What makes an antibody a better binder for a DUF4426 domain-containing protein

The target is a DUF4426 domain-containing protein from Porticoccaceae, a family of bacteria, and the sequence below may be one domain of it. The binder is an antibody Fv, a heavy and a light variable domain.

Target sequence: MKNKANWSCLGLLIAALWSAHGAWAEDRPFREFGDYRVYYSAFNSSFVDPDIAATYEIVRGRDRGLINIAVVPMGTMGGRPAQVSGHVSNIFAQRQKLDFFEVREGDAVYYLAPFRFEHEDSLTFNVTVKPAPDLPSYTLSFQKTFYRDR

Starting binder sequence: VH: QVQLVQSGGGVVQPRRSLRLSCAASGFTFSSYNMHWVRQAPGKGLEWVAVIRYKRGSTYYADSVKGRFTVSRDNSKNTLYLQMNSLRAEDTSVYYCAREQGSSPGFFRFGTYLDTWGQGTLVTVSS VL: QPVLTQPPSASGSPGQRVTISCSGSSSNFGDLFVNWYQQLPGTAPKLLIYSNNKRPSGVPDRFSGSKSGTSASLAISGLQSEDEAVYYCAALVPGEDDYFVFGGGTKLTVL

In silico complex, binder last:
């Protein structure tokens, strides 16, 4: 781990605390399902640190993406283990299965799945989350356009 | 306190070589990616190279690929830039800089250069 | 060719607010995180803003950053004579080979 976010001073703690919680948890879109928030994001695989990608055997590439799902109980800060599945489709309804794998960062748990895309590909993600064995499954959908890196 | 102190600049003829050094103190050097950035006289900043700490992987700007080599010696807390086959357009002030990231997880959200050396001038002149 | 475009110059009087824009031509600019660096005459660049809108310790809160779509902005309120400098936006552009890219720089003159 590179040295943590910034090394903030006390006089700016309110703004720094807002920033230091990481835009990741507070700025990410989510859907609420029962007593859970499900955070979701999709991005080019090139945003993964190369050394971390090697650790998790993530293929980075110009036409490769990753979707991240975190299942967070209401009133808590970190994701918990859950069943996560789904697919992604293009405008021609061609599907790719999302093969999610579990990632742990400290006590928090989240799920990543790789997908491929073409330049200017408008993709629709459909994700099913079962937060606990005794709870129903919930679904969410979102769309994002992807561009190849140069 | 975090500090980067540079040395090794000077005047050199075209097609010759020069090695720059950047000595680090005040932090665990071996845990940081390190960069070189240059600035031609009267011009803007141009990124040159990075060396990553974990595997020593290196990446270069197209303008210097094949001619410049970035390296590090963690036992001496020192970053190096070996510049071969120098050209007039390589004339610049060269800065070393330490990389920071705003997120320690999988993702490089907000990589930035938080500490810079003082710069060293390299003049390539016949 | 540069990915990040800045106006070459900007000016303002003491006490005023000035903004400096940084626009990206890449379709992926919306996913990038923009940094701002201040370079006072004859000195090394200094980090001013990181991750679009965050300030490192020691940078006054009259400096602020924002980003929307394909454009980022640095705002300086309460302009002071010591703010006369060149300001660069920058970002890591991830790919097979990573690059840092700097904008062309904006020379700020305090009138």
């Amino acid at each position: 781990m590179k040295n943590k976010a910034n090394w903030s001073c006390l006089g700016l703690l309110i703004a720094a605390l807002w920033s230091a919680h990481g835009a990741w948890a507070e700025d990410r879109p989510f859907r609420e399902f029962g007593d859970y928030r499900v955070y979701y994001s999709a991005f080019n695989s090139s945003f993964v640190d190369p050394d971390i990608a090697a650790t998790y055997e993530i293929v980075r590439g110009r036409d490769r993406g990753l979707i991240n799902i975190a299942v967070v109980p209401m009133g808590t800060m970190g994701g918990r283990p859950a069943q996560v599945s789904g697919h992604v489709s293009n405008i021609f309804a061609q599907r790719q299965k999302l093969d999610f794998f579990e990632v742990r960062e400290g006590d928090a748990v989240y799920y990543l799945a790789p997908f491929r895309f073409e330049h200017e590909d408008s993709l629709t993600f459909n994700v099913t989350v079962k937060p606990a064995p005794d709870l129903p499954s919930y679904t969410l959908s979102f769309q994002k356009t992807f561009y190849r890196d140069r | 306190q975090v500090q980067l102190v540079q040395s090794g600049g000077g005047v050199v003829q075209p097609r010759r070589s020069l090695r720059l050094s950047c000595a680090a103190s005040g932090f665990t050097f071996s845990s940081y990616n390190m960069h070189w950035v240059r600035q031609a006289p009267g011009k803007g900043l141009e990124w040159v190279a990075v060396i990553r700490y974990k595997r020593g992987s290196t990446y270069y700007a197209d303008s210097v690929k094949g001619r410049f080599t970035v390296s590090r010696d963690n036992s001496k807390n020192t970053l190096y830039l070996q510049m071969n086959s120098l050209r007039a357009e390589d004339t610049s002030v060269y800065y070393c800089a330490r990389e920071q990231g705003s997120s320690p997880g999988f993702f490089r959200f907000g990589t930035y250069l938080d500490t810079w050396g003082q710069g060293t001038l390299v003049t390539v002149s016949s | 060719q540069p990915v990040l475009t800045q106006p070459p110059s900007a000016s303002g009087s003491p006490g005023q607010r000035v903004t400096i824009s940084c626009s990206g031509s890449s379709s992926n600019f919306g996913d990038l995180f923009v940094n701002w660096y201040q370079q006072l005459p004859g000195t090394a660049p200094k980090l001013l803003i990181y991750s679009n809108n965050k300030r490192p310790s020691g940078v006054p809160d009259r400096f602020s950053g924002s980003k929307s779509g394909t454009s980022a902005s640095l705002a300086i309120s309460g302009l002071q004579s010591e703010d006369e400098a060149v300001y660069y936006c920058a970002a890591l552009v991830p790919g097979e080979d990573d690059y840092f890219v700097f904008g062309g720089g904006t020379k700020l003159t305090v009138l």

Binder residues carry the prefix H: (heavy) or L: (light), target residues have none, and each chain is numbered sequentially, not by an antibody scheme. All structures and outcomes here are computed: the effects on binding are at best sensible guesses from a model that predicts structures, and nobody measured them.

The modelled site has three parts. A greasy patch (Val48, Ile52, Tyr56, Val103, Tyr110, Leu112) took H:Phe106, with H:Phe107 nearby on Phe43 and Val48. An acidic stretch, Asp49 and Asp51, faced H:Arg52 and H:Lys54. The light chain covered Phe47 and Tyr147, with L:Asp31 paired to Lys144 and L:Asp98 to Arg60. Each step below was compared with the working design, the best so far.

1. The first step put serine in place of H:Lys54 and serine in place of H:Thr111. H:Lys54, in CDR-H2, lay against Asp51; H:Thr111, in CDR-H3, had no steady contact with the target. The pair made a poorer predicted binder, and the working design stayed as it was. The model gave no trustworthy placement for the variant, so its new contacts can't be read. One likely factor is that serine has no positive charge to offer Asp51, though the two edits weren't separated.

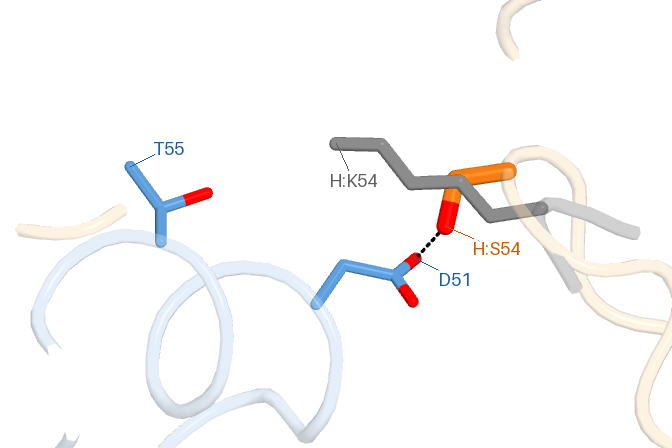
Close-up of serine in place of H:Lys54, with the old side chain gray, the new one orange, and the target's Asp51 and Thr55 blue. In every panel, a dashed line is a polar contact in that particular model; only those that persist from model to model count as bonds in the text.

2. Next came isoleucine in place of H:Tyr112, in CDR-H3, together with tyrosine in place of L:Ser57, in CDR-L2. Neither original residue held a steady contact with the target. This double edit was also a poorer predicted binder and was dropped. The variant could not be placed reliably, and the contacts don't explain the loss or say which edit caused it.

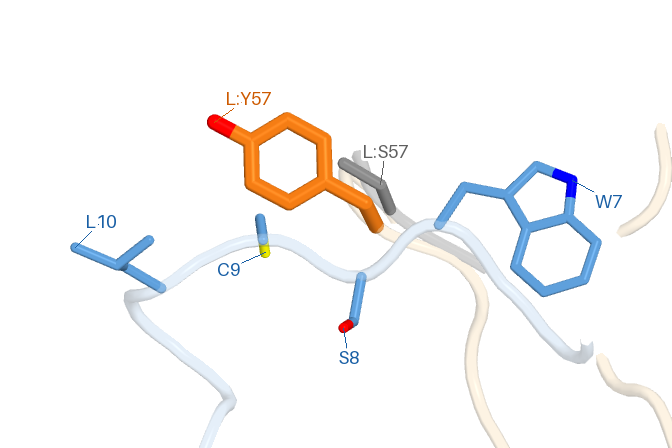
Close-up of tyrosine in place of L:Ser57, the variant laid onto the earlier design's pose, with the target's Trp7, Ser8, Cys9 and Leu10.

3. This step tested one edit, threonine in place of L:Pro94. The proline sat in CDR-L3 and packed against Ser46 and Phe47. With threonine there, the design was a poorer predicted binder, so the proline stayed. No dependable pose came back. Threonine's polar hydroxyl may suit the greasy ring of Phe47 less well than proline does.

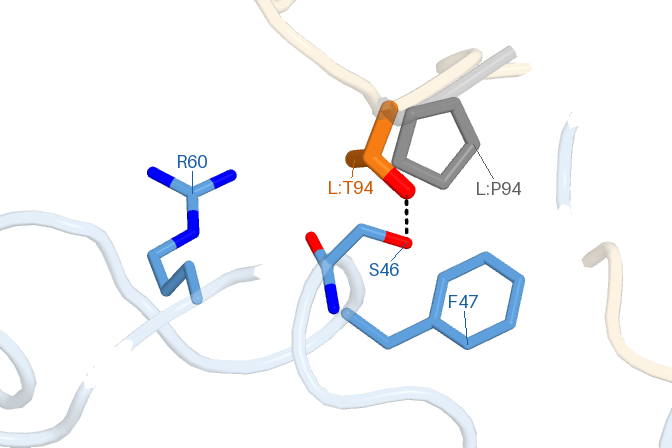
Close-up of threonine in place of L:Pro94, with the target's Ser46, Phe47 and Arg60.

4. Glycine in place of H:Tyr53 took a whole aromatic side chain out of CDR-H2. That tyrosine had made no steady contact with the target. Even so, the result was a poorer predicted binder, and the edit was not kept. The model was unsure of the pose, and nothing in the contact picture accounts for the drop.

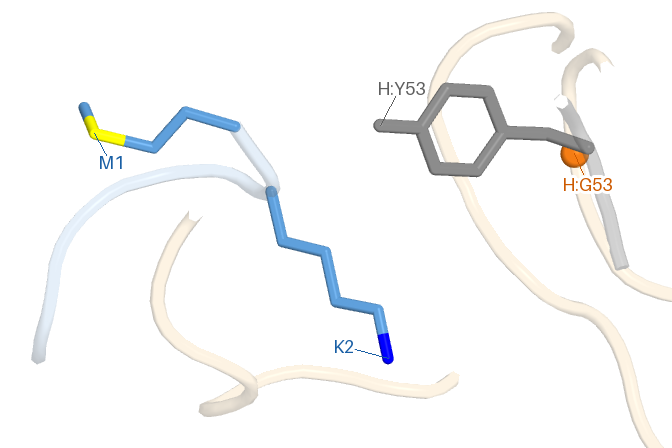
Close-up of glycine in place of H:Tyr53, the variant laid onto the earlier design's pose, with the target's Met1 and Lys2.

5. Position 54 of the heavy chain came up again, this time alone, with phenylalanine in place of H:Lys54. The lysine was still the residue lying against Asp51. Phenylalanine made a poorer predicted binder, and the working design kept its lysine. Again there was no pose to rely on. A greasy ring in place of a positive charge is probably a bad trade beside an aspartate.

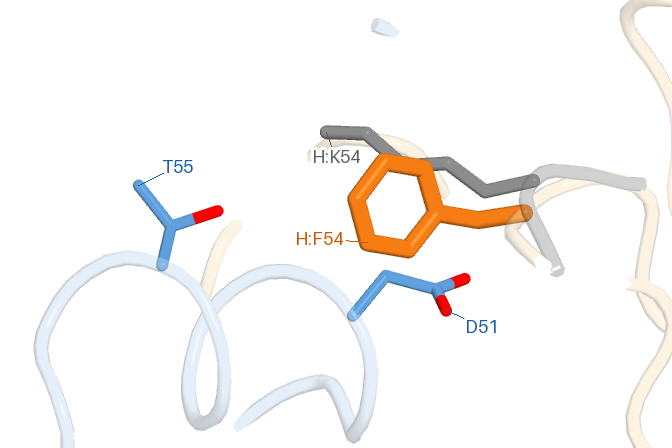
Close-up of phenylalanine in place of H:Lys54, the variant laid onto the earlier design's pose, with the target's Asp51 and Thr55.

6. Two CDR-H3 edits were made together: asparagine in place of H:Gln100 and isoleucine in place of H:Phe106. H:Gln100 only grazed Lys2, Asn3 and Lys4. H:Phe106 filled the greasy patch, touching Val48, Ile52, Tyr56, Val103, Tyr110 and Leu112, while its backbone hydrogen-bonded with the backbone of Asp49. The variant was about as good a predicted binder as before, and neither edit was adopted. The pose shifted. H:Asn100 had no steady contact, and H:Ile106 kept the backbone bond but packed only on Ile52 and Leu112. Isoleucine is smaller but still greasy, which may be why the patch tolerated it.

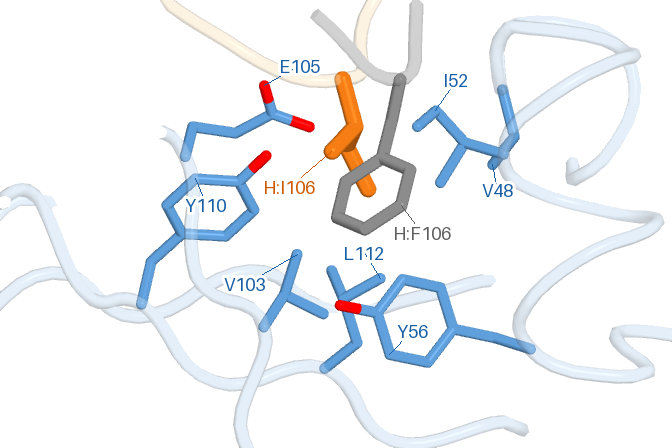
Close-up of isoleucine in place of H:Phe106, with the target's Val48, Ile52, Tyr56, Val103, Glu105, Tyr110 and Leu112.

7. The neighboring residue was next, with tyrosine in place of H:Phe107. The phenylalanine packed on Phe43 and Val48. The predicted binding was essentially level with the working design, which therefore did not change. In a shifted pose, H:Tyr107 kept Phe43 but let go of Val48. H:Phe106 picked up Asn68, while L:Gly95 lost its backbone hydrogen bond to Arg60. Tyrosine keeps the aromatic ring, which probably explains why so little changed.

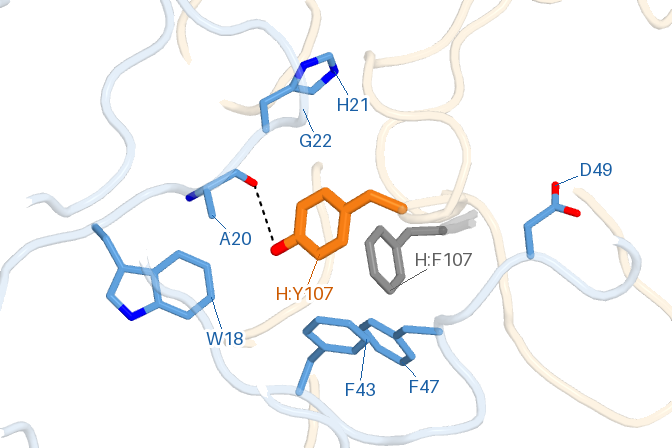
Close-up of tyrosine in place of H:Phe107, with the target's Trp18, Ala20, His21, Gly22, Phe43, Phe47 and Asp49.

8. Threonine in place of L:Ser57 was a small edit in CDR-L2, at a residue with no steady target contact. It made no real difference to the predicted binding and was not carried forward. The threonine had no steady contact either. The pose moved somewhat, and H:Phe109 came to pack on Phe43. Serine and threonine are both small and polar, so a flat result is unsurprising.

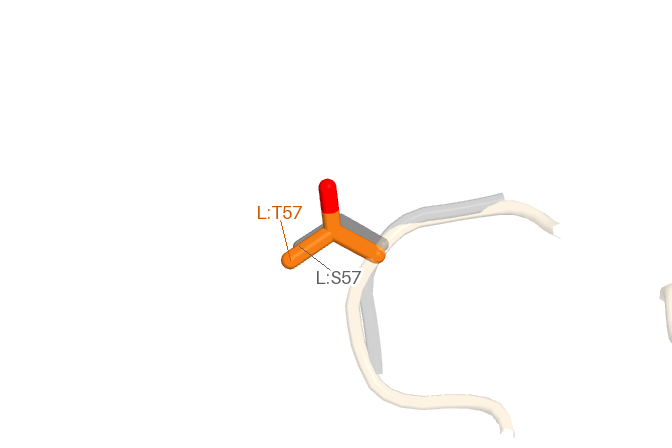
Close-up of threonine in place of L:Ser57, the old binder laid onto the new pose, with no target residue close enough to be drawn.

9. Here lysine in place of H:Tyr53 was joined by glutamate in place of L:Asp31. H:Tyr53 still had no steady contact. L:Asp31, in CDR-L1, packed on Phe47 and formed a salt bridge with Lys144. Together they gave a poorer predicted binder, and both were set aside. The model offered no reliable pose. Glutamate carries the same charge as aspartate, so its extra length might be at fault, but the lysine could equally be responsible.

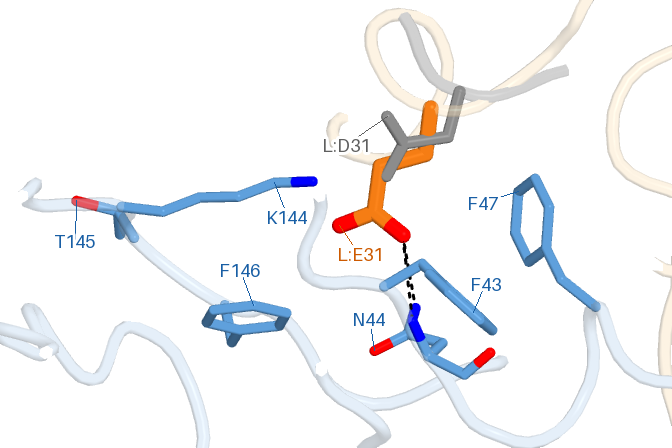
Close-up of glutamate in place of L:Asp31, with the target's Phe43, Asn44, Phe47, Lys144, Thr145 and Phe146.

10. Two positions seen before were edited at once: serine in place of H:Lys54, which lay against Asp51, and arginine in place of L:Pro94, which packed on Ser46 and Phe47. The pair was a poorer predicted binder, and the working design was left alone. Its pose could not be trusted. Besides the lost lysine charge, an arginine at L:94 would bring positive charge into the neighborhood of Arg60, which may not help.

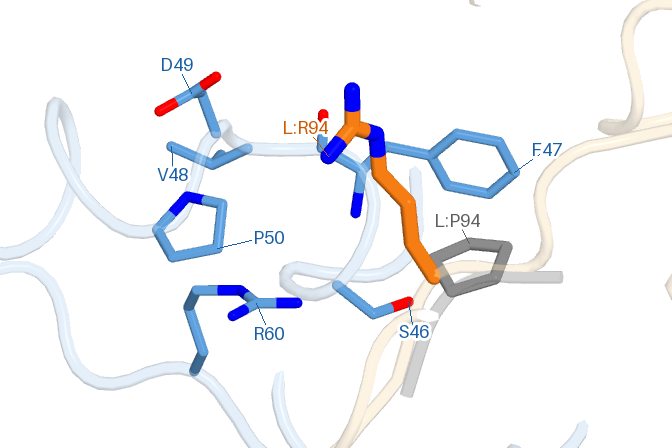
Close-up of arginine in place of L:Pro94, the variant laid onto the earlier design's pose, with the target's Ser46, Phe47, Val48, Asp49, Pro50 and Arg60.

11. This step paired tryptophan in place of H:Phe106, the residue in the greasy patch, with tyrosine in place of L:Leu32, a CDR-L1 residue that merely brushed Phe47. The result was a far better predicted binder, and both edits joined the working design. H:Trp106 now packed on Phe43, Ile52, Asn68, Val103, Glu105, Tyr110 and Leu112, kept its backbone bonding with Asp49 and added a backbone hydrogen bond to Glu105. L:Tyr32 still only brushed Phe47. Elsewhere, H:Pro104 packed on Tyr110, and H:Arg108 gained a salt bridge with Asp49, gave up its hydrogen bond to the backbone of Ser46 and no longer sat close to the like-charged Arg60. Tryptophan's larger aromatic surface probably suits this patch, though the share due to L:Tyr32 is unknown.

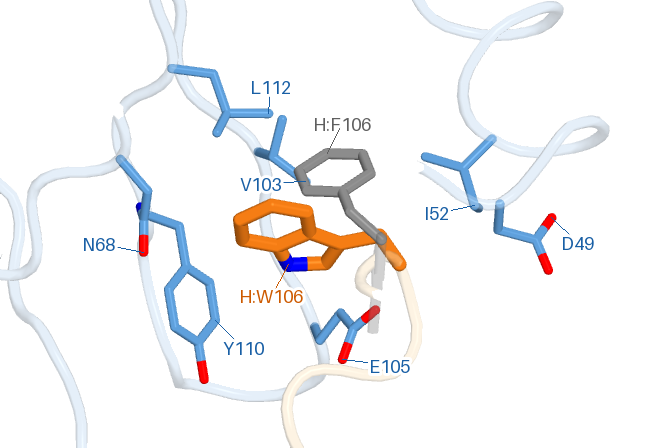
Close-up of tryptophan in place of H:Phe106, with the target's Asp49, Ile52, Asn68, Val103, Glu105, Tyr110 and Leu112.

12. On that new base, lysine in place of H:Tyr53 returned, now with arginine in place of H:Gly105. H:Tyr53 had no steady contact, and H:Gly105 made a backbone hydrogen bond to Glu105. The double edit was a better predicted binder, and both changes were kept. H:Arg105 held on to that backbone bond and also packed on Glu105, while H:Lys53 still had no steady contact. L:Asn28 lost its hydrogen bond to Asp149. A positive side chain beside a glutamate is a plausible source of the gain, but the edits were not tested apart.

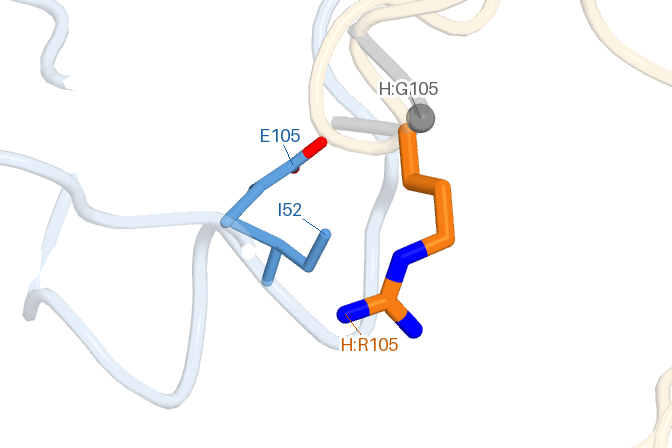
Close-up of arginine in place of H:Gly105, with the target's Ile52 and Glu105.

13. Glycine in place of H:Phe109 was tried alone. In the working design this CDR-H3 phenylalanine packed on Phe47. Removing its side chain gave a better predicted binder, and the glycine was carried forward. H:Gly109 hardly met Phe47, but H:Arg108 now packed there. L:Lys54 gained a hydrogen bond to the backbone of Ala23 and a salt bridge with Asp27, while H:Arg52 lost its salt bridge with Asp51. Perhaps losing the bulky ring made room for these neighbors.

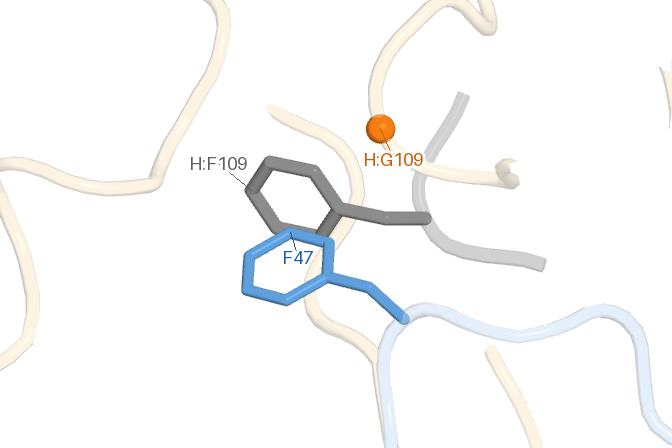
Close-up of glycine in place of H:Phe109, with the target's Phe47.

14. Asparagine in place of H:Ser102 and asparagine in place of H:Ser103 went in together, both in CDR-H3. H:Ser102 had no steady contact, and H:Ser103 just grazed Trp24 and Tyr110. The predicted binding came out about equal, so the serines remained. H:Asn102 still had no steady contact, whereas H:Asn103 packed on Gly22. One added contact of this kind, from one small polar residue replacing another, may simply be worth little.

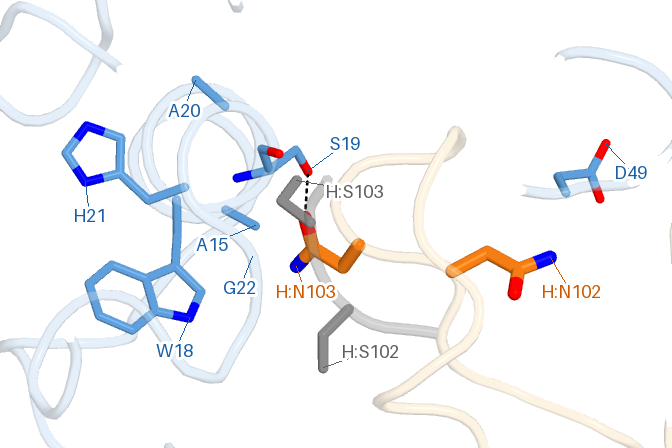
Close-up of asparagine in place of H:Ser102 and H:Ser103, with the target's Ala15, Trp18, Ser19, Ala20, His21, Gly22 and Asp49.

The best design overall was therefore the one from step 13. It carries H:Lys53, H:Arg105, H:Trp106, H:Gly109 and L:Tyr32, and it is a far better predicted binder than the start.

Final binder sequence: VH: QVQLVQSGGGVVQPRRSLRLSCAASGFTFSSYNMHWVRQAPGKGLEWVAVIRKKRGSTYYADSVKGRFTVSRDNSKNTLYLQMNSLRAEDTSVYYCAREQGSSPRWFRGGTYLDTWGQGTLVTVSS VL: QPVLTQPPSASGSPGQRVTISCSGSSSNFGDYFVNWYQQLPGTAPKLLIYSNNKRPSGVPDRFSGSKSGTSASLAISGLQSEDEAVYYCAALVPGEDDYFVFGGGTKLTVL

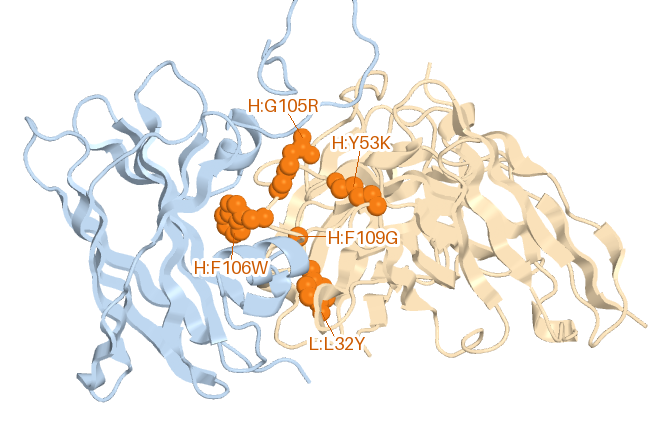
The whole final complex, target pale blue and binder pale orange, with the side chains that differ from the start as orange spheres.

What this target wants from a binder, as far as the predictions go, starts with a large aromatic at H:106 for the greasy patch around Ile52, Val103, Tyr110 and Leu112. Tryptophan was there for the largest gain, though it arrived with L:Tyr32; isoleucine, tested with another edit, only held level. H:107 should stay aromatic: phenylalanine and tyrosine were about equal, and no other type was tried.

Next, the predictions favor matching charge. Arginine at H:105 suits Glu105, with the doubt that H:Lys53 came alongside. Lysine at H:54 is best left alone, since phenylalanine alone and serine in two pairs all fared worse, and H:Arg55 pairs with Asp51 in the final model. On the light chain, L:Asp31 faces Lys144 and L:Lys54 faces Asp27; glutamate at L:31 was in a losing pair.

Shape counts too. The predictions favor glycine at H:109, the clearest single-edit gain, and proline at L:94, against Phe47. Threonine there did worse alone, and arginine did worse in a pair.

Finally, avoid assuming that a residue without contacts is free to change. Glycine at H:53 did worse, while lysine there appeared in one losing pair and one winning pair. By contrast, threonine at L:57 and asparagines at H:102 and H:103 changed little.